Mutating an antibody Fv against the HTH OST-type domain of Tudor domain-containing protein 7

The target was the HTH OST-type domain of Tudor domain-containing protein 7 from the dog, Canis lupus familiaris. The site spanned helices, their neighbouring loops and a little of a strand, mixing hydrophobic side chains with charged ones.

Target sequence: KMDEVQNRIKEILNKHNNGIWISKLPHFYKELYKEELNQGILQQFEHWPHICTVEKPGSGGQDLLLYPAK

Starting Fv: VH: EVQLVESGGGLVKPGGSLRLSCAASGFTLSYDIIHWVRQTPEKRLEWVATIIPFNDLTYFPDSVKGRFTISRDNAKNSLYLQMNSLRAEDTAVYYCAREDLVGPGSNYLVLDVWGQGTTVTVSS VL: DIVMTQTPLSLSVTPGQPASISCKSSQRLQLPPGDNSLNWYLQKPGQSPQLLIYYISNRFSGVPDRFSGSGSGTDFTLKISRVEAEDVGVYYCMQESHHLLTFGGGTKVEIK

Modelled complex:
Amino acid sequence: KMDEVQNRIKEILNKHNNGIWISKLPHFYKELYKEELNQGILQQFEHWPHICTVEKPGSGGQDLLLYPAK
Amino acid sequence: EVQLVESGGGLVKPGGSLRLSCAASGFTLSYDIIHWVRQTPEKRLEWVATIIPFNDLTYFPDSVKGRFTISRDNAKNSLYLQMNSLRAEDTAVYYCAREDLVGPGSNYLVLDVWGQGTTVTVSS
Amino acid sequence: DIVMTQTPLSLSVTPGQPASISCKSSQRLQLPPGDNSLNWYLQKPGQSPQLLIYYISNRFSGVPDRFSGSGSGTDFTLKISRVEAEDVGVYYCMQESHHLLTFGGGTKVEIK
């Protein structure tokens, strides 16, 4: 369920106040919940302002940094 | 047990092409980050490719960019390194390696699993 | 691009004596979240590289405590407190930045 995924992402981000690279997010998700993170959530981050903020820092190439919401 | 096995190496003439395979066993290769690293005859280790499936990113050093591509076949639990326009300096043992969390509760990703390597020789 | 410079190129060590290997980066390395890591690998004769030390100073599972890593900024060191015959091989430092990997040139360790 998408609601469960939102709560799980929020839980992960609360442990990473300095952000997580989106490329590494599936590793933390699988380790913590023993489930594969569905790639479809990539299109959802912009619609989840209560969960996360997405940034493209200049040093990450095309990878994106995901922060906890304010 | 967790393993990566490379295959597809061989002798090829300059300008030729070769496709290497990296097959995973003991785990399902899905969104794991995989690197290709080669070891030259001089025993230098050189990074040559990274695939990050989750957000569809690939990275290559300038020395191979435009000549090498990397792809996945999830049904075969495998990755492929397509090498085109090969040169003598591409002669090496090619390894694939998995980047994953070092252990439970850790924030550190490391290259924890390496294959045995497959040898590519580019010579006239 | 970050360049990793390893010294010495080779060491010949009497068994039981210490060894020290230096790795210098062309730019300051910064730990997570995210940009850089500094790891050490050993490649024994006829084998694939194996992880020894990750993120400067952490020993990987199964690595003897005679191996230690240290350093900060641009200067990093691997020490072996008492070299044993099984420690023979080529040691590599490696950094990762933004999914790009750079290895040092390697240090061959031999027993004399």

All structures and binding outcomes described here were computed predictions rather than measurements. Residues are numbered sequentially along each chain, not by an antibody scheme. Binder residues are marked heavy-chain or light-chain, and unmarked residues belong to the target.

At the start, heavy-chain F54 in CDR-H2 lay among I22, P26, L37, Q39, I41 and L42. In CDR-H3, heavy-chain L101 and L109 covered H27 and F28, while the light chain reached N18, S23, S59 and D63. Each mutant was made from, and compared with, the best design so far, called the incumbent.

Mutant 1. The mutations were heavy-chain Y to Q at position 31 and F to W at 54, with light-chain D to Y at 35 and H to G at 99. This mutant scored below the starting design. Heavy-chain W54 still occupied the hydrophobic patch, and light-chain Y35 spread over N18 through W21. However, the pose moved, and light-chain position 99 and heavy-chain N55 both lost hydrogen bonds to D63, which may have outweighed the added packing.

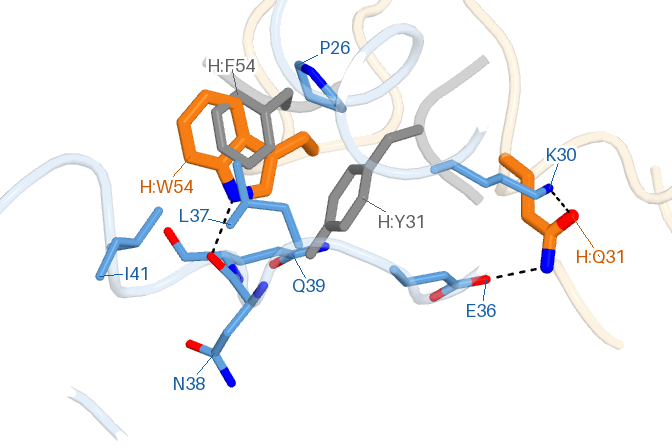
Heavy-chain F to W at 54 and Y to Q at 31 near P26, E36 and Q39, with old side chains gray, new ones orange and target residues blue. In every panel, a dashed line is a polar contact in that particular model; the discussion ignores those that don't recur across predictions.

Mutant 2. Heavy-chain I to S at position 52 and E to Y at 99 were combined with light-chain D to F at 35. The result was expected to be a much weaker binder. Heavy-chain I52 had rested against S23, and heavy-chain E99 had made a backbone hydrogen bond to H27. The mutant could not be placed reliably, so the cause remained unclear.

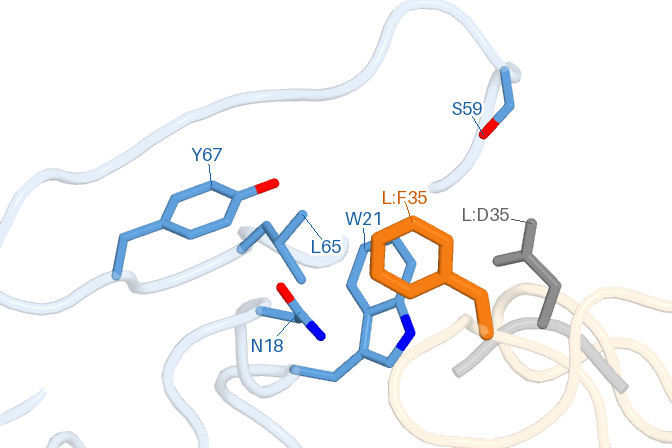
Light-chain D to F at 35, shown with N18, W21 and L65.

Mutant 3. Heavy-chain I to T at position 52, paired with light-chain H to Y at 99, scored below the incumbent. The threonine preserved the contact with S23. The tyrosine, in CDR-L3, kept a hydrogen bond to S23 but lacked the histidine's bond to D63. Heavy-chain F54 also drew away from P26 and L37, suggesting a poorer fit in the hydrophobic patch.

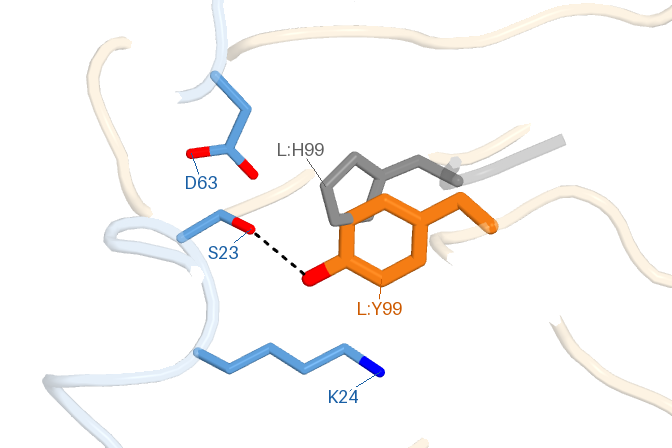
Light-chain H to Y at 99 beside S23, K24 and D63.

Mutant 4. With heavy-chain D to E at position 32 and I to V at 52, the design scored about level with the incumbent, which stayed. The longer acid in CDR-H1 retained the salt bridge to K30 and added a hydrogen bond to H27, while valine still met S23. Any benefit may have been offset as heavy-chain F54 lost touch with P26 and L37.

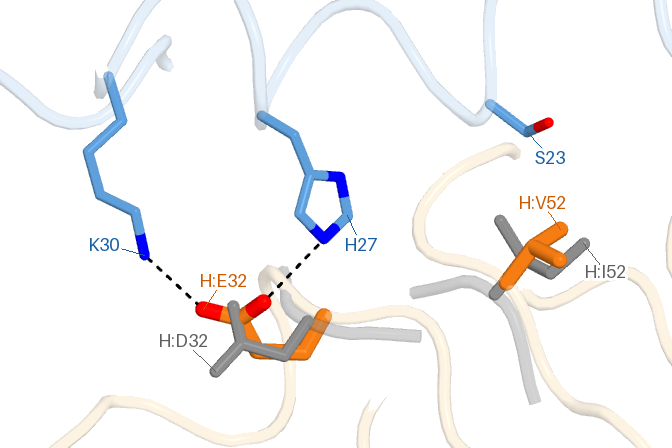
Heavy-chain D to E at 32 and I to V at 52, with S23, H27 and K30.

Mutant 5. Heavy-chain F to Y at position 54, L to I at 57 and L to F at 109 accompanied light-chain D to R at 35. Predicted binding was essentially unchanged, and none was kept. Where the aspartate had only grazed W21, light-chain R35 lay against W21 and L65 and hydrogen-bonded to Y67. Heavy-chain F109 kept the leucine's partners. In a shifted pose, heavy-chain Y54 left P26, L37 and I41 for the region around D63, so gains and losses may have cancelled.

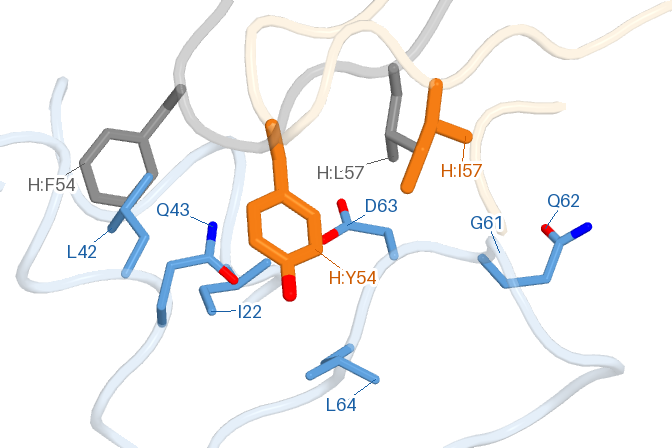
Heavy-chain F to Y at 54 and L to I at 57 near I22, L42, Q62 and D63.

Mutant 6. Heavy-chain P to T at position 53 and N to L at 107 gave a design that scored above the start and became the incumbent. The mutated residues offered little explanation, since they gave up hydrogen bonds to Q39 and H16, respectively. Elsewhere, heavy-chain E99 and light-chain E96 formed salt bridges with K24. Pairing that lysine with acids plausibly helped, though neither mutation could be credited alone.

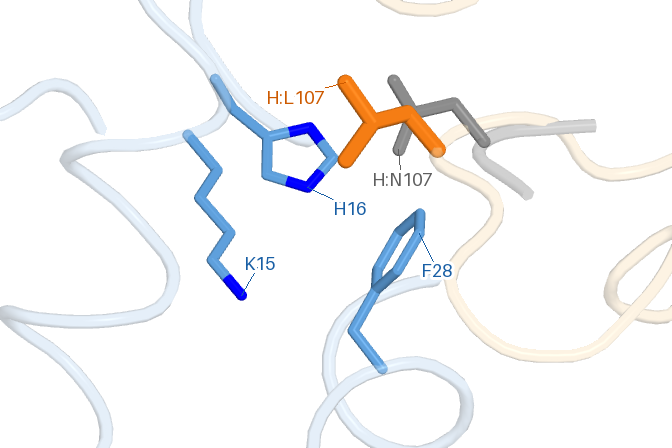
Heavy-chain N to L at 107 next to K15, H16 and F28.

Mutant 7. Heavy-chain T to P at position 53 and L to N at 107 restored the original residues, alongside heavy-chain L to F at 109 and light-chain D to R at 35. Scoring slightly above the incumbent, this mutant replaced it. The hydrogen bonds to Q39 and H16 returned, and heavy-chain F109 presented an aromatic ring to K24, H27 and F28. Light-chain R35 reached G19, I20, W21 and L65, where the short aspartate had made no lasting contact. Mutant 5 differed from this design only at heavy-chain positions 54 and 57, implying that those mutations together had held it back.

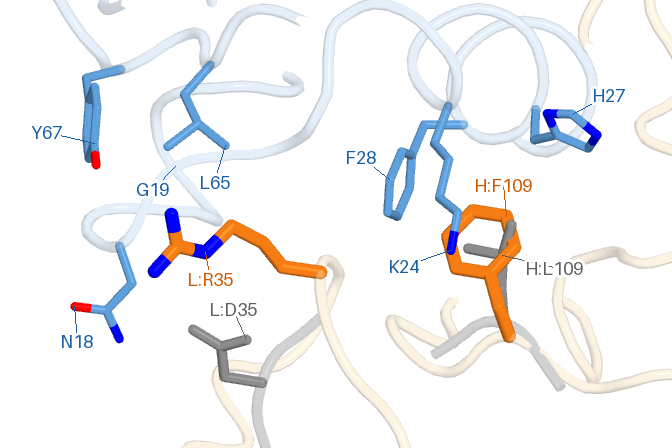
Heavy-chain L to F at 109 and light-chain D to R at 35, with K24, H27, F28 and L65.

Mutant 8. The heavy chain received E to H at position 99, L to K at 101 and N to M at 107, and the light chain R to I at 35. The mutant scored on a par with the incumbent and was set aside. Heavy-chain position 99 lost its salt bridge to K24 as heavy-chain K101 gained one to E31, perhaps an even trade. The methionine only brushed H16. Light-chain I35 still met W21 and L65, suggesting that packing there did not require a positive charge.

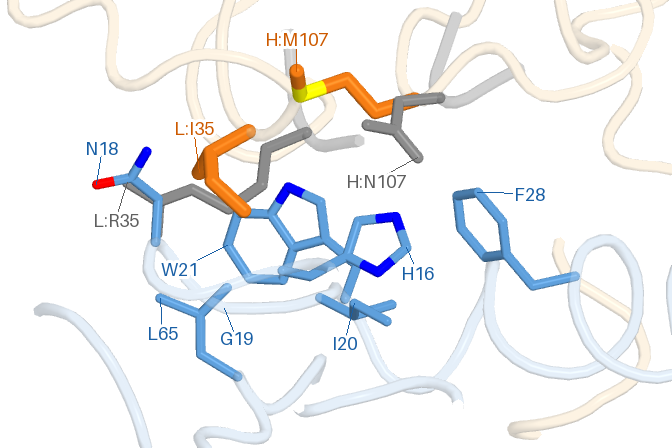
Light-chain R to I at 35 and heavy-chain N to M at 107 near H16, W21, F28 and L65.

Mutant 9. Heavy-chain S to N at position 30 joined light-chain L to D at 31, R to D at 35 and H to N at 98. A weaker binder was expected from this combination. Heavy-chain N30 kept the hydrogen bond to E36, light-chain N98 made one to S59, and light-chain D31 formed a salt bridge with K24. Light-chain D35, however, lost the arginine's hold on G19 through W21 and L65. The new polar contacts apparently did not make up for that packing.

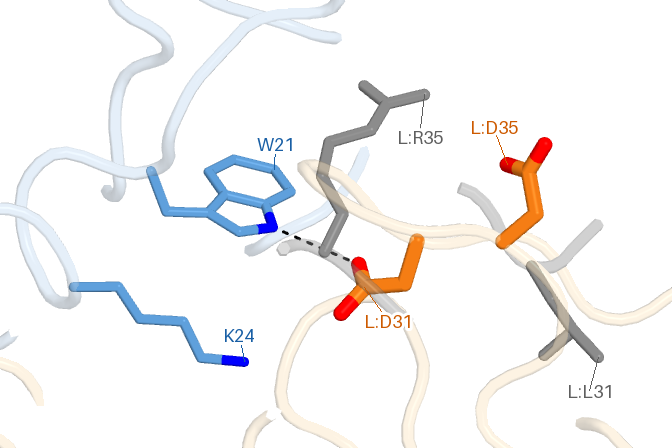
Light-chain R to D at 35 and L to D at 31 near W21 and K24, with the old binder overlaid on the new pose.

Mutant 10. This mutant carried heavy-chain N to Y at position 55 and F to Y at 109, plus light-chain R to W at 35 and H to S at 98. It scored far below the incumbent. All the replaced residues had touched the target, with heavy-chain N55 tucked against I22, S23 and L42 and bonded to D63. Larger rings may have crowded the interface, but no dependable pose emerged to show it.

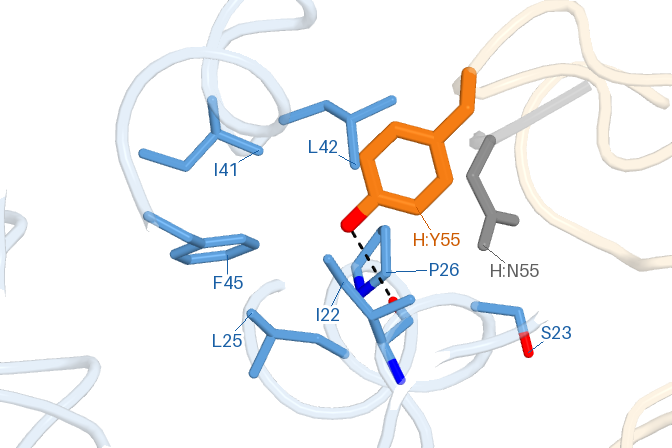
Heavy-chain N to Y at 55, shown with I22, S23 and L42.

Mutant 11. Light-chain P to N at position 32, G to A at 34 and H to N at 98 were expected to give a slightly stronger binder, and all were carried forward. In CDR-L1, glancing contacts became firmer: light-chain N32 settled against N18, and light-chain A34 made a backbone hydrogen bond to W21. Alanine is less flexible than glycine and may have steadied the loop. In CDR-L3, light-chain N98 gave up G60 but added a hydrogen bond to S59. Their separate contributions were not resolved.

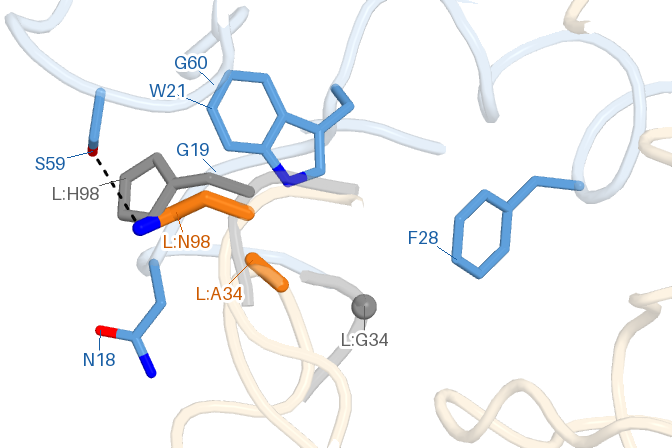
Light-chain H to N at 98 and G to A at 34 beside N18, W21 and S59.

Mutant 12. After heavy-chain N to H at position 55 and G to K at 103, with light-chain H to K at 99, the design scored far below the incumbent. Heavy-chain N55 and light-chain H99 had both hydrogen-bonded to D63, whereas heavy-chain G103 had only skimmed E31. Disturbing the partners of D63 was a plausible cause, although the mutant's placement was too uncertain to confirm it.

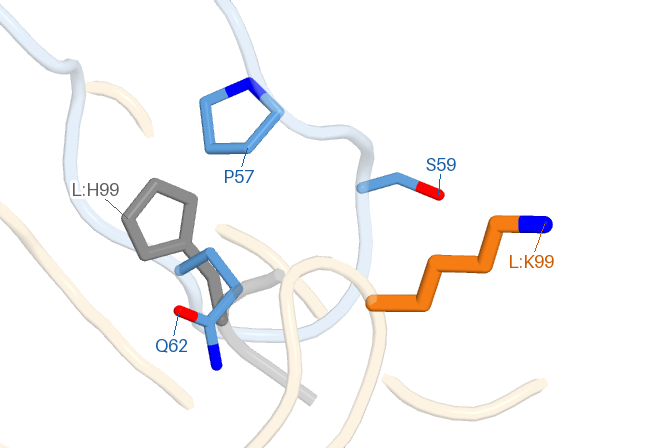
Light-chain H to K at 99 near P57, S59 and Q62, with the old binder superimposed on the new pose.

Mutant 13. Heavy-chain F to L at position 54 came with light-chain A to V at 34, and the mutant was expected to be a weaker binder. The leucine kept I22 but left the rest of the hydrophobic patch for D63 and L64. The valine touched I20 and F28, and its backbone hydrogen bond went to K24 instead of W21. Either the missing ring or the bulkier CDR-L1 could have been responsible.

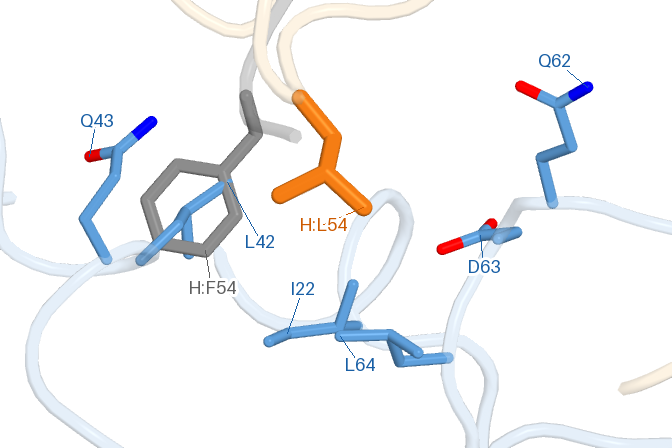
Heavy-chain F to L at 54 near I22, D63 and L64, with the old binder laid over the new pose.

Mutant 14. Heavy-chain Y to H at position 31 and F to L at 54 together scored far below the incumbent. The histidine bonded to E36 but lacked the tyrosine's contact with P26, and the leucine again missed P26, L37 and I41. Backbone hydrogen bonds to Q39 also disappeared. The original rings had both leaned on P26, so replacing them together probably undermined this side of the interface.

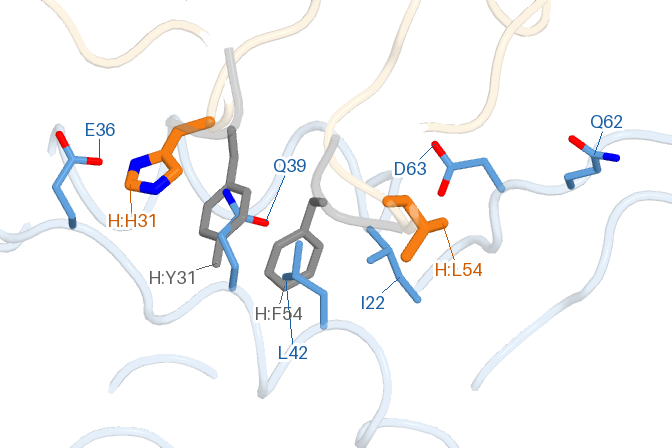
Heavy-chain F to L at 54 and Y to H at 31 near I22, E36 and Q39, with the old binder overlaid on the new pose.

Mutant 15. The mutations were heavy-chain S to N at position 30 and F to L at 109, with light-chain N to H at 98. The design scored below the incumbent. Local contacts did not explain this, as each position kept its partners. Leucine may have covered H27 and F28 less fully than phenylalanine. Farther away, heavy-chain Y31 parted from Q39 and heavy-chain I33 from K24.

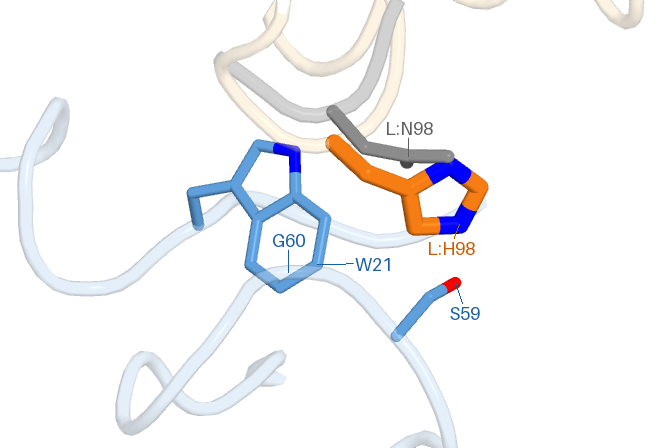
Light-chain N to H at 98 alongside W21, S59 and G60.

Mutant 16. Heavy-chain G to Y at position 103 and F to I at 109, with light-chain A to G at 34, were expected to make a much weaker binder. The tyrosine found new contacts with K15, H16 and F28. Yet heavy-chain I109 no longer covered H27 or F28, and light-chain G34 lost the backbone bond to W21. The pose shifted and heavy-chain Y31 left P26 and Q39, so contacts at the edge seemed a poor exchange for central ones.

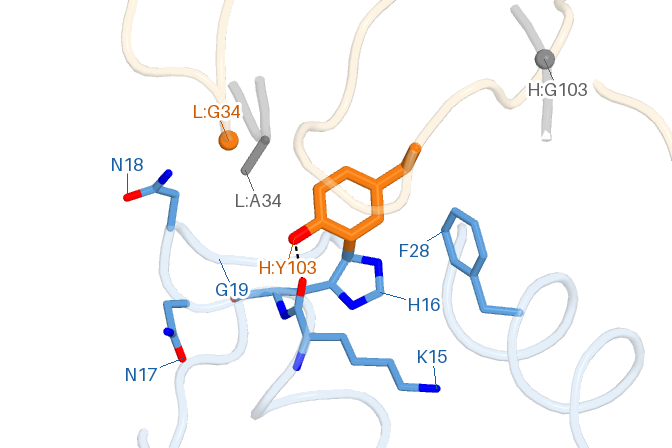
Heavy-chain G to Y at 103 and light-chain A to G at 34 near K15, H16, N18 and F28, with the old binder placed on the new pose.

Mutant 17. Heavy-chain Y to R at position 59 and light-chain A to R at 34 scored far below the incumbent. The tyrosine had rested on G60 and bonded to its backbone, while the alanine had sat close to W21. Long, positive side chains may have been hard to accommodate, but without a trustworthy pose this remained conjecture.

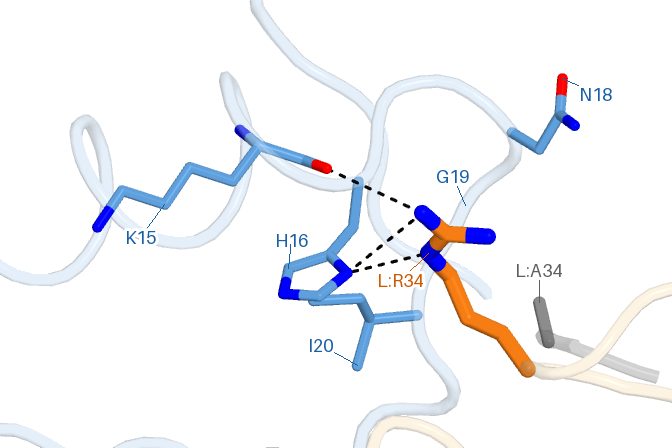
Light-chain A to R at 34, shown with H16, N18, G19 and I20.

The best design was mutant 11, which scored far above the start and had a confidently predicted interface. It retained heavy-chain L to F at position 109 and light-chain P to N at 32, G to A at 34, D to R at 35 and H to N at 98.

Final Fv: VH: EVQLVESGGGLVKPGGSLRLSCAASGFTLSYDIIHWVRQTPEKRLEWVATIIPFNDLTYFPDSVKGRFTISRDNAKNSLYLQMNSLRAEDTAVYYCAREDLVGPGSNYFVLDVWGQGTTVTVSS VL: DIVMTQTPLSLSVTPGQPASISCKSSQRLQLNPARNSLNWYLQKPGQSPQLLIYYISNRFSGVPDRFSGSGSGTDFTLKISRVEAEDVGVYYCMQESNHLLTFGGGTKVEIK

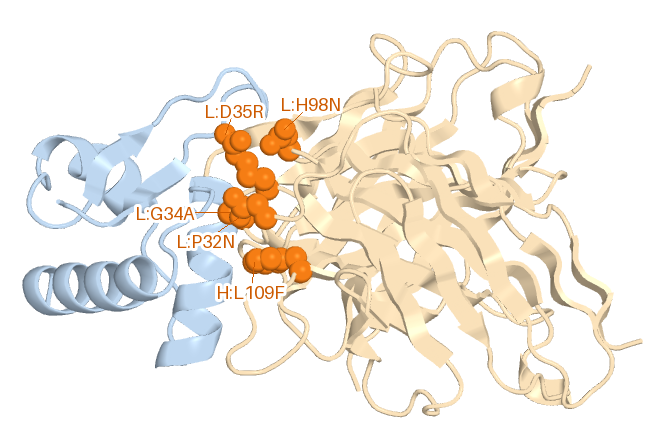
The whole final complex, with the target pale blue, the binder pale orange and side chains that differ from the start as orange spheres.

For this target, the predictions favored aromatic packing on the helices: heavy-chain F54 in the patch around I22, P26 and L42, heavy-chain Y31 beside it, and heavy-chain F109 against H27 and F28. Around these, they favored acids at heavy-chain 99 and light-chain 96 to pair with K24, and hydrogen-bond donors at heavy-chain 55 and light-chain 99 for D63. Near W21, the preferred light-chain combination was a small alanine at 34, a side chain at 35 able to pack against L65, and asparagines at 32 and 98.

The predictions disfavored combinations that put leucine at heavy-chain 54, removed the ring at heavy-chain 109, replaced the partners of D63 or enlarged light-chain 34 beyond alanine. Because mutations always came in groups, these preferences were inferences. Added contacts generally did not improve predicted binding when heavy-chain F54 was displaced from its patch.